The target is UPF0311 protein E4J89_10225, from bacteria.

Target sequence: MTTNVDKNTPTTLSFGTENPSIGSIELEYAFSIRIDFTERVRFQTPAGKRSYVPAAGGEIWGPRLQGRVVGGSGADYAGVYGLDAHYMLEASDGSPIYIHNSGYLYPMDGSETRLDDPSWGGDREFYFRITPRFDAPVGPHDWLTRTIIVGTGQRVANPDHTVFTYYAVK

Starting binder: MEFVKELDLDEFFKLMREASENPEEVEFIALPLSLEKALGNDLPAFRKGDYVYYVVLKKKKARIYRVPSLEELEREVR

Predicted structure:
Amino acid sequence: MTTNVDKNTPTTLSFGTENPSIGSIELEYAFSIRIDFTERVRFQTPAGKRSYVPAAGGEIWGPRLQGRVVGGSGADYAGVYGLDAHYMLEASDGSPIYIHNSGYLYPMDGSETRLDDPSWGGDREFYFRITPRFDAPVGPHDWLTRTIIVGTGQRVANPDHTVFTYYAVK
Amino acid sequence: MEFVKELDLDEFFKLMREASENPEEVEFIALPLSLEKALGNDLPAFRKGDYVYYVVLKKKKARIYRVPSLEELEREVR
């Protein structure tokens, strides 16, 4: 079976220049993770509002990894512009996998992030991009420890969860 | 585009796990950005047989649709 990644529109960072070609960098879909959340703890720190968001569980699916999120194993310590989460995963073969899922989540229209307002968001466009780091035991999953992975997120209410989609940089 | 079925989220995620464990019959396909924006989610599609299946999450449900190819779907949503 062959896994294909659509490369019709290369992603380019450009600050006042024309878009350069991304020749040797490609993204290949690897897997998705649904993370279910429980009650949040929110508070104001001197550096801004934070939210501690425990993981209740979840599922992993995709061509390169299948399994579950180990409930109670960690949480997101979210801030105004992003997330900083640590969890344990369990692959379908029983292998433990560590993930540090960090990244950015903010509205692209420049408005203030209002994660504590259930009516906030709606049709609003977000920059929701993640740069996770994994650790895995020696064996079939250790490719995670030597692969640059990037991803996107989609937050879904009722029930409260996020679906992350992960791509291996080739 | 053709509506196939609607699933509870738990049923949908179990289906995705089962599909992932059957790579000889199911190929996952990343959505191009145009479709991600048009569909309002970035869940990968998957090919099984002559069709590509794509998913839209709404409220507490997953709606599954199919098309002969993602290229055809891109033309329909433009």
């Amino acid at each position: 079976m062959t896994t294909n990644v659509d490369k019709n529109t290369p992603t380019t960072l450009s600050f006042g220049t024309e878009n350069p070609s991304i020749g040797s960098i490609e993204l290949e879909y690897a897997f998705s993770i649904r993370i279910d959340f429980t009650e949040r703890v929110r508070f104001q720190t001197p550096a801004g509002k934070r939210s501690y968001v425990p993981a209740a569980g979840g599922e992993i699916w995709g061509p390169r990894l299948q399994g579950r999120v180990v409930g109670g194993s960690g949480a997101d310590y979210a801030g105004v512009y992003g997330l900083d989460a640590h969890y344990m995963l369990e692959a379908s073969d029983g292998s433990p996998i560590y993930i540090h899922n960090s990244g950015y989540l903010y509205p692209m229209d420049g408005s203030e992030t209002r994660l504590d307002d259930p009516s906030w968001g709606g049709d609003r466009e977000f920059y929701f991009r993640i740069t996770p780091r994994f650790d895995a035991p020696v064996g079939p999953h250790d490719w995670l420890t030597r692969t640059i992975i990037v991803g996107t997120g989609q937050r879904v209410a009722n029930p409260d969860h996020t679906v992350f989609t992960y791509y291996a940089v080739k | 585009m053709e509506f196939v079925k609607e699933l509870d989220l738990d049923e949908f995620f179990k289906l995705m796990r089962e599909a992932s464990e059957n790579p000889e019959e199911v190929e996952f396909i990343a959505l191009p950005l145009s479709l991600e924006k048009a569909l309002g989610n970035d869940l990968p599609a998957f090919r099984k047989g002559d069709y590509v299946y794509y998913v839209v999450l709404k409220k507490k449900k997953a709606r599954i649709y199919r098309v002969p190819s993602l290229e055809e779907l891109e033309r329909e949503v433009r």

All structures and binding changes here are computed predictions, not measurements.

## Trial 1: F13Y

In this binder, F13Y is predicted to boost binding. In the binder's first helix, F13 rests against the target's R34, W61 and V163. Tyrosine keeps those contacts and also reaches the target's H161, packing against it and forming a hydrogen bond. Nearby, binder D10 gains a salt bridge to target R34. The likely advantage is that tyrosine keeps the aromatic ring while adding a hydroxyl near a polar partner. This variant becomes the current lead.

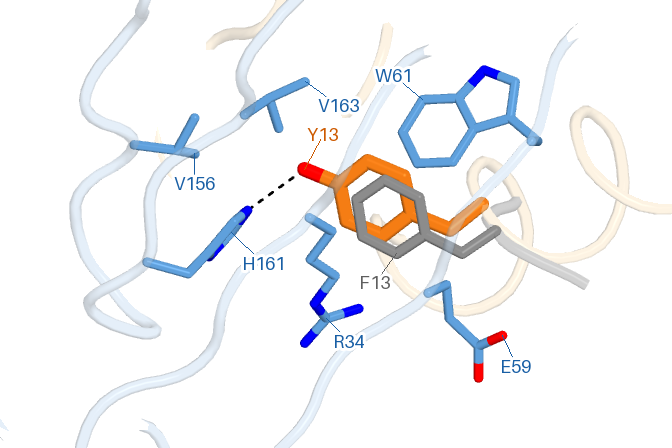
F13Y, with the old side chain in gray, the new one in orange, and target residues including R34, W61, H161 and V163 in blue. The close-ups each come from a single predicted structure, whose polar contacts are dashed; some don't hold up in repeat predictions, and the text doesn't count them.

## Trial 2: Y13N

For the Y13N variant, the interface with the target is predicted to bind far worse, and no reliable bound arrangement emerges. Asparagine can form hydrogen bonds, but it is probably too short and polar to replace a ring spanning the target's R34, W61, H161 and V163. Y13 stays.

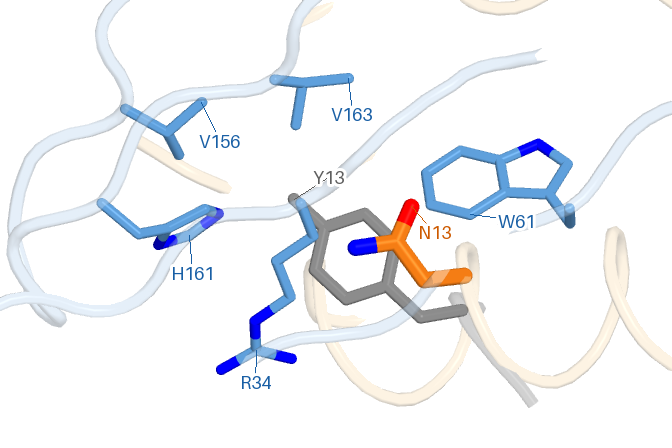
Y13N laid onto the earlier design's pose, near target R34, W61, H161 and V163.

## Trial 3: F28A

F28A is a large predicted loss for binding. F28 sits in a binder loop and lies against the target's Y29 and P63, both good partners for an aromatic ring. With only a methyl group left, the binder can no longer be placed with confidence. That suggests the ring is an anchor, and the current lead keeps it.

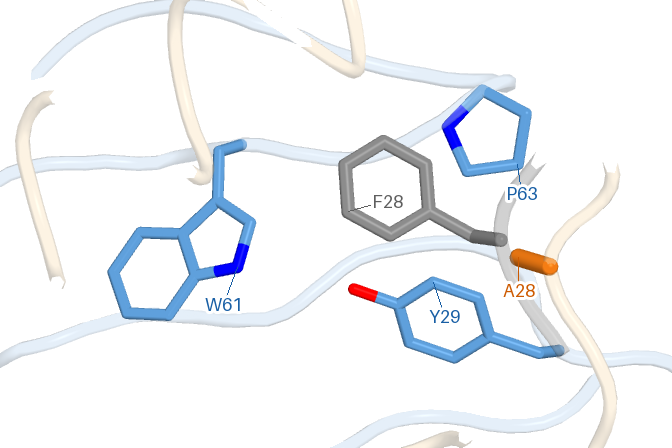
F28A beside target Y29, W61 and P63.

## Trial 4: Y13L

In this binder, Y13L is expected to reduce binding sharply, leaving the complex uncertain. Leucine is hydrophobic, but it has neither a flat face for the target's W61 and R34 nor a hydroxyl for its H161. A greasy side chain alone seems insufficient, so Y13 remains.

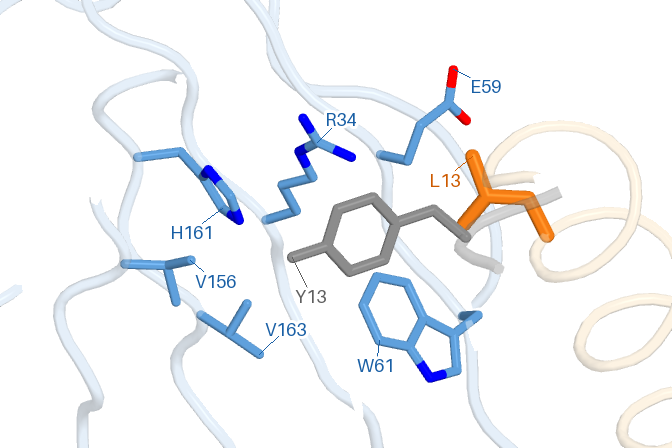
Y13L with target R34, W61, H161 and V163.

## Trial 5: D10E, Y13H, E36S and P44F

For the variant combining D10E, Y13H, E36S and P44F, the modelled interface binds far worse and has no dependable geometry. On the binder's first helix, D10E lengthens the acid that pairs with target R34, and Y13H shrinks the ring that reaches target H161. E36S alters a second-helix residue with no lasting target contact. P44F puts a bulky ring on the second strand, where proline meets the target's Y29 and T165.

Given the other results at position 13, histidine is a plausible culprit, but the effects cannot be separated. None of these mutations is kept.

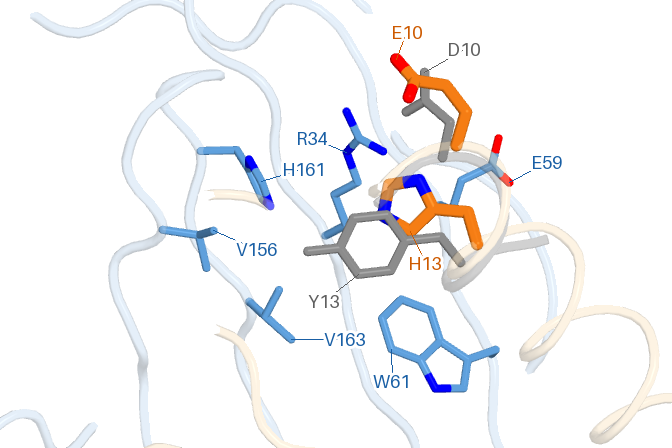
Y13H and D10E laid onto the earlier design's pose, near target R34, E59, W61 and H161.

## Trial 6: Y13M

Y13M is a steep loss for predicted binding, with no trustworthy placement of the binder. Methionine is long and flexible, but it apparently cannot reproduce tyrosine's broad contact with the target's R34, W61 and V163. The current lead is unchanged.

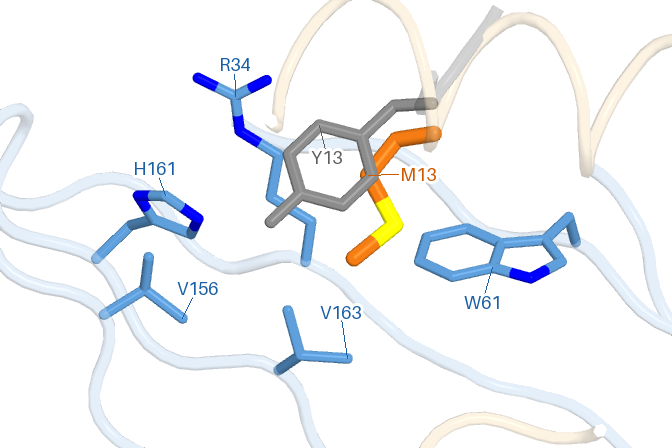
Y13M laid onto the earlier design's pose, with target R34, W61, H161 and V163.

## Trial 7: Y13D

In this binder, Y13D is predicted to weaken binding greatly, and the bound position is unresolved. Aspartate could in principle pair with the target's R34, but it removes the ring and puts a charge beside the target's hydrophobic W61 and V163. The mutation is dropped. Every nonaromatic residue tried here has fared badly, whether polar, greasy or charged.

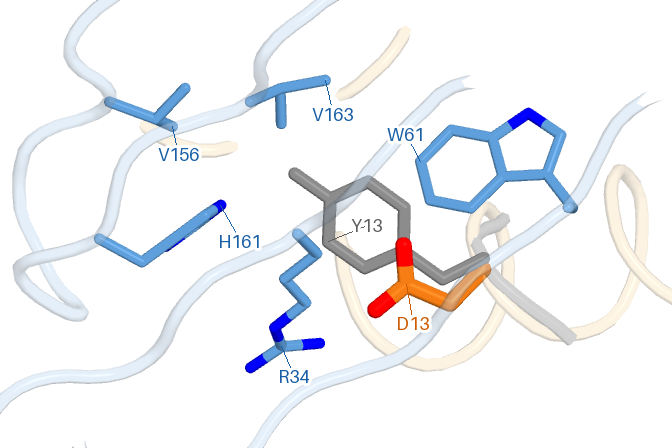
Y13D laid onto the earlier design's pose, beside target R34, W61 and V163.

## Trial 8: E36Q

For the E36Q variant, the interface is predicted to bind about as well as before. E36, on the binder's second helix, has no consistent target contact, and glutamine only grazes the target's Y167. The negative charge seems to matter little in this arrangement. The current lead keeps E36.

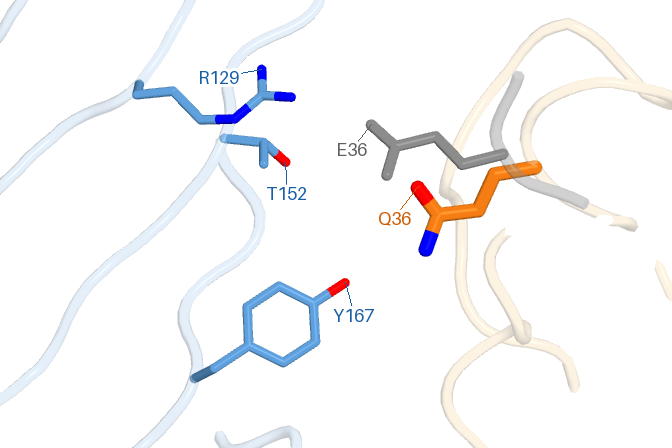
E36Q near target R129, T152 and Y167.

## Trial 9: N41F

N41F is a predicted loss for binding. The binder's loop residue N41 lightly touches the target's Q154, while phenylalanine finds no stable partner. A hydrophobic ring may be a poor match for this polar spot, though losing such a faint contact does not fully explain the result. N41 stays.

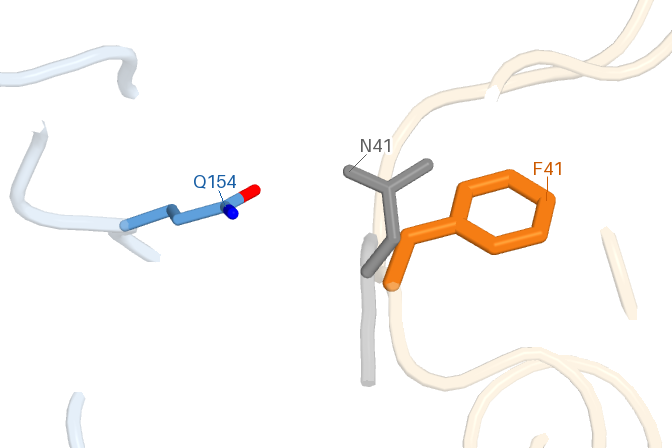
N41F near target Q154.

## Trial 10: L33I and P44A

In this binder, L33I and P44A together boost predicted binding, and the binder shifts on the target. On its second helix, L33 has no regular contact, whereas I33 nestles against the target's L27 and Y167, suitable company for a branched hydrophobic side chain. On its second strand, P44 lies against target Y29 and T165, whereas A44 only brushes target W61.

The shift brings binder F12 onto target W61, and binder F28 onto target G62 and Q66. Binder D10 loses its salt bridge to target R34, and binder R17 loses its hydrogen bond and packing with target G67. The new packing appears to outweigh these losses, though neither mutation can be credited alone. Both enter the current lead.

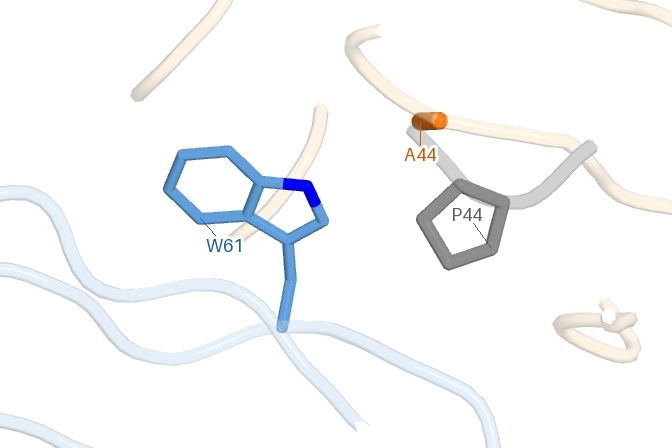
P44A near target W61, with the old binder laid onto the new pose.

## Trial 11: I29L, E36W, D42N and L57H

For the variant carrying I29L, E36W, D42N and L57H, the interface is predicted to bind better. In the shifted arrangement, binder E36 hydrogen-bonds to the target's Y167. Tryptophan also makes that bond, and spreads its large ring across the target's Y29, T165 and Y167. On the binder's third strand, H57 hydrogen-bonds to target Q154, which leucine only leaned against. The loop mutations change little locally: L29 skims target Y29 and P63 as isoleucine did, and position 42 still has no firm contact.

Binder L31 and I33 also gain backbone hydrogen bonds to target Y29 and L27, respectively, while binder A30 trades target Y29 for P63. W36 is a tempting explanation for the gain, but it is not tested alone. All four mutations carry forward.

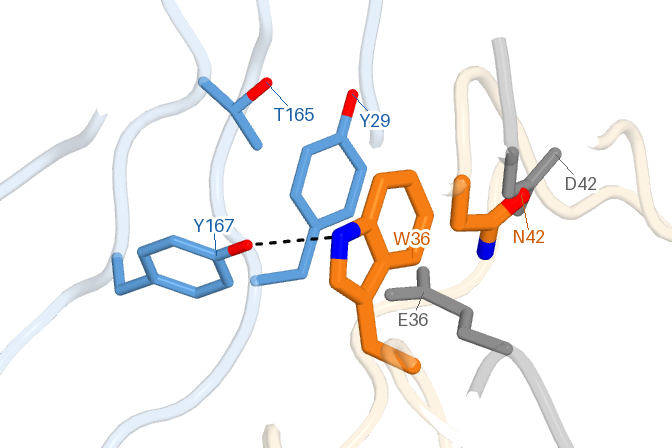
E36W and D42N, with target Y29, T165 and Y167.

## Trial 12: Y13F

Y13F is a loss for computed binding. Phenylalanine still packs against the target's R34, W61, H161 and V163, but the hydrogen bond to H161 disappears. Because only the hydroxyl is removed, this is good evidence that the bond contributes. The drop is milder than with the nonaromatic replacements, suggesting that the ring does most of the work. Y13 is retained.

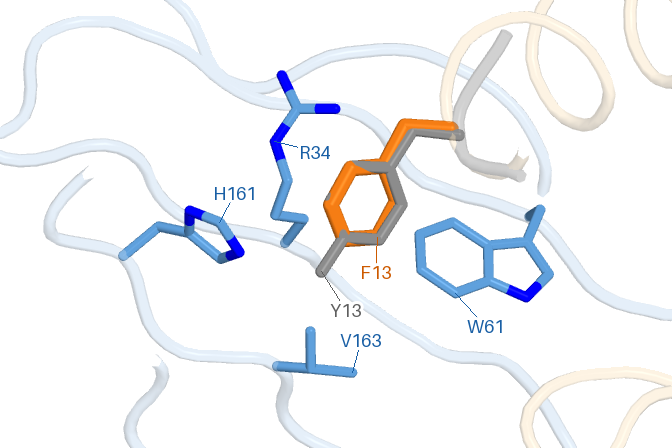
Y13F against target R34, W61, H161 and V163.

## Trial 13: A30Y, P32W, I33V and A44T

In this binder, the combination of A30Y, P32W, I33V and A44T is predicted to reduce binding severely, leaving no credible bound structure. Large rings replace binder A30, which contacts target E28 and P63, and binder P32, which grazes target L27 and E28. They may crowd or reshape the loop beside the new backbone hydrogen bonds. Meanwhile, I33V trims the side chain resting on target L27 and Y167, and A44T adds bulk near target W61. No single cause can be assigned, and the set is discarded.

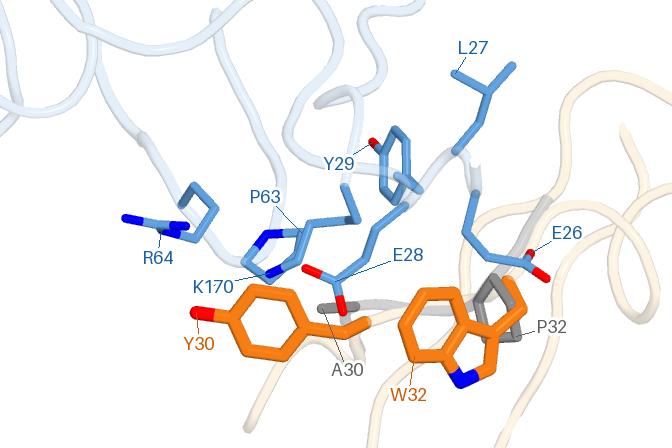
P32W and A30Y near target L27, E28, Y29 and P63.

## Trial 14: A30R

For the A30R variant, the interface is expected to bind better. Arginine preserves this loop position's contacts with the target's E28 and P63, extends to its R64, and forms a salt bridge with E28. It also comes close to the positive charges of target R64 and K170, but the salt bridge and extra packing seem to outweigh any repulsion. R30 joins the current lead.

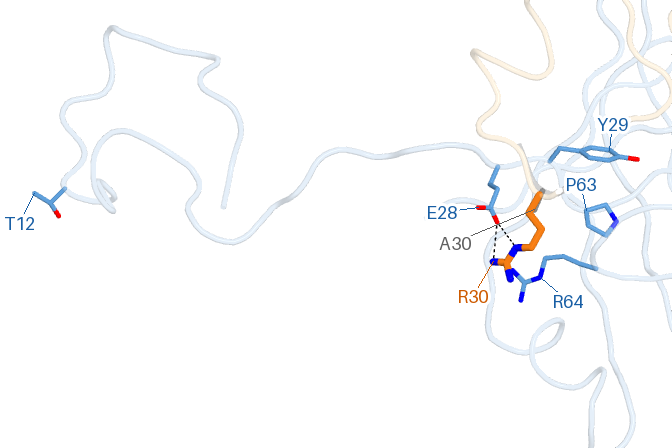
A30R with target E28, P63 and R64.

## Trial 15: A44I

A44I is a predicted loss for binding. Where alanine just touches the target's W61, isoleucine packs against its Y29 and T165, and the binder shifts. Binder L9 and M16 gain contacts with target V156 and Y29, respectively, and binder S20 hydrogen-bonds to the backbone of target G62. However, binder F12 and F28 leave target W61, and S20 leaves target Q66.

The larger side chain may be levering the binder away from a better fit, so added local contact need not help overall. A44 stays.

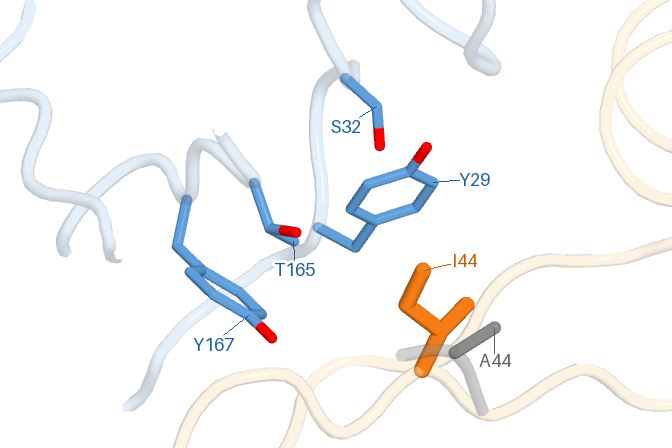
A44I near target Y29 and T165, with the old binder laid onto the new pose.

## The final design

The best design comes from trial 14 and carries F13Y, I29L, A30R, L33I, E36W, D42N, P44A and L57H. It is predicted to bind far better than the starting binder, with a confidently modelled interface.

Final binder: MEFVKELDLDEFYKLMREASENPEEVEFLRLPISLWKALGNNLAAFRKGDYVYYVVHKKKKARIYRVPSLEELEREVR

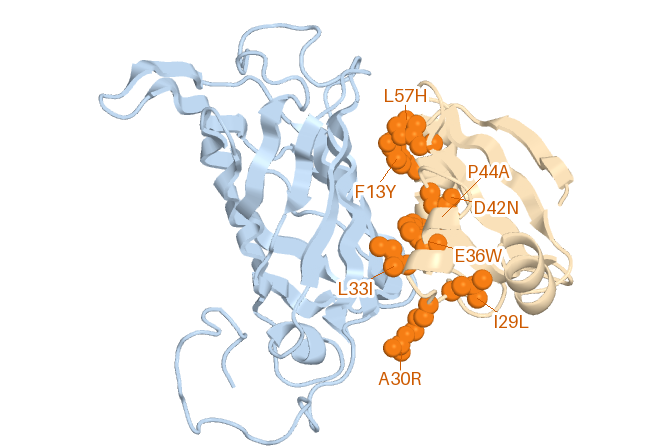
The final complex, with the target in pale blue, the binder in pale orange, and side chains that differ from the start as orange spheres.

## What this target wants

The predictions favor aromatic packing around the target's W61, supplied by binder F12, Y13 and F28 with help from M16. Tyrosine is the best residue tried at position 13, where it both packs and hydrogen-bonds to target H161. Position 28 also appears to need a large side chain.

At the target's L27, Y29, T165 and Y167, the favored designs offer hydrophobic I33 and W36, along with backbone hydrogen bonds from L31 and I33, although these features arrived in combined mutations. Polar partners complete the interface: binder R30 pairs with target E28, binder R17 with target E59, and binder N41 and H57 hydrogen-bond to target Q154.

The predictions argue against nonaromatic residues at binder position 13, alanine at 28 and phenylalanine at 41. They favor small alanine over isoleucine at 44 and, less certainly, warn against loading positions 30 and 32 with large rings together.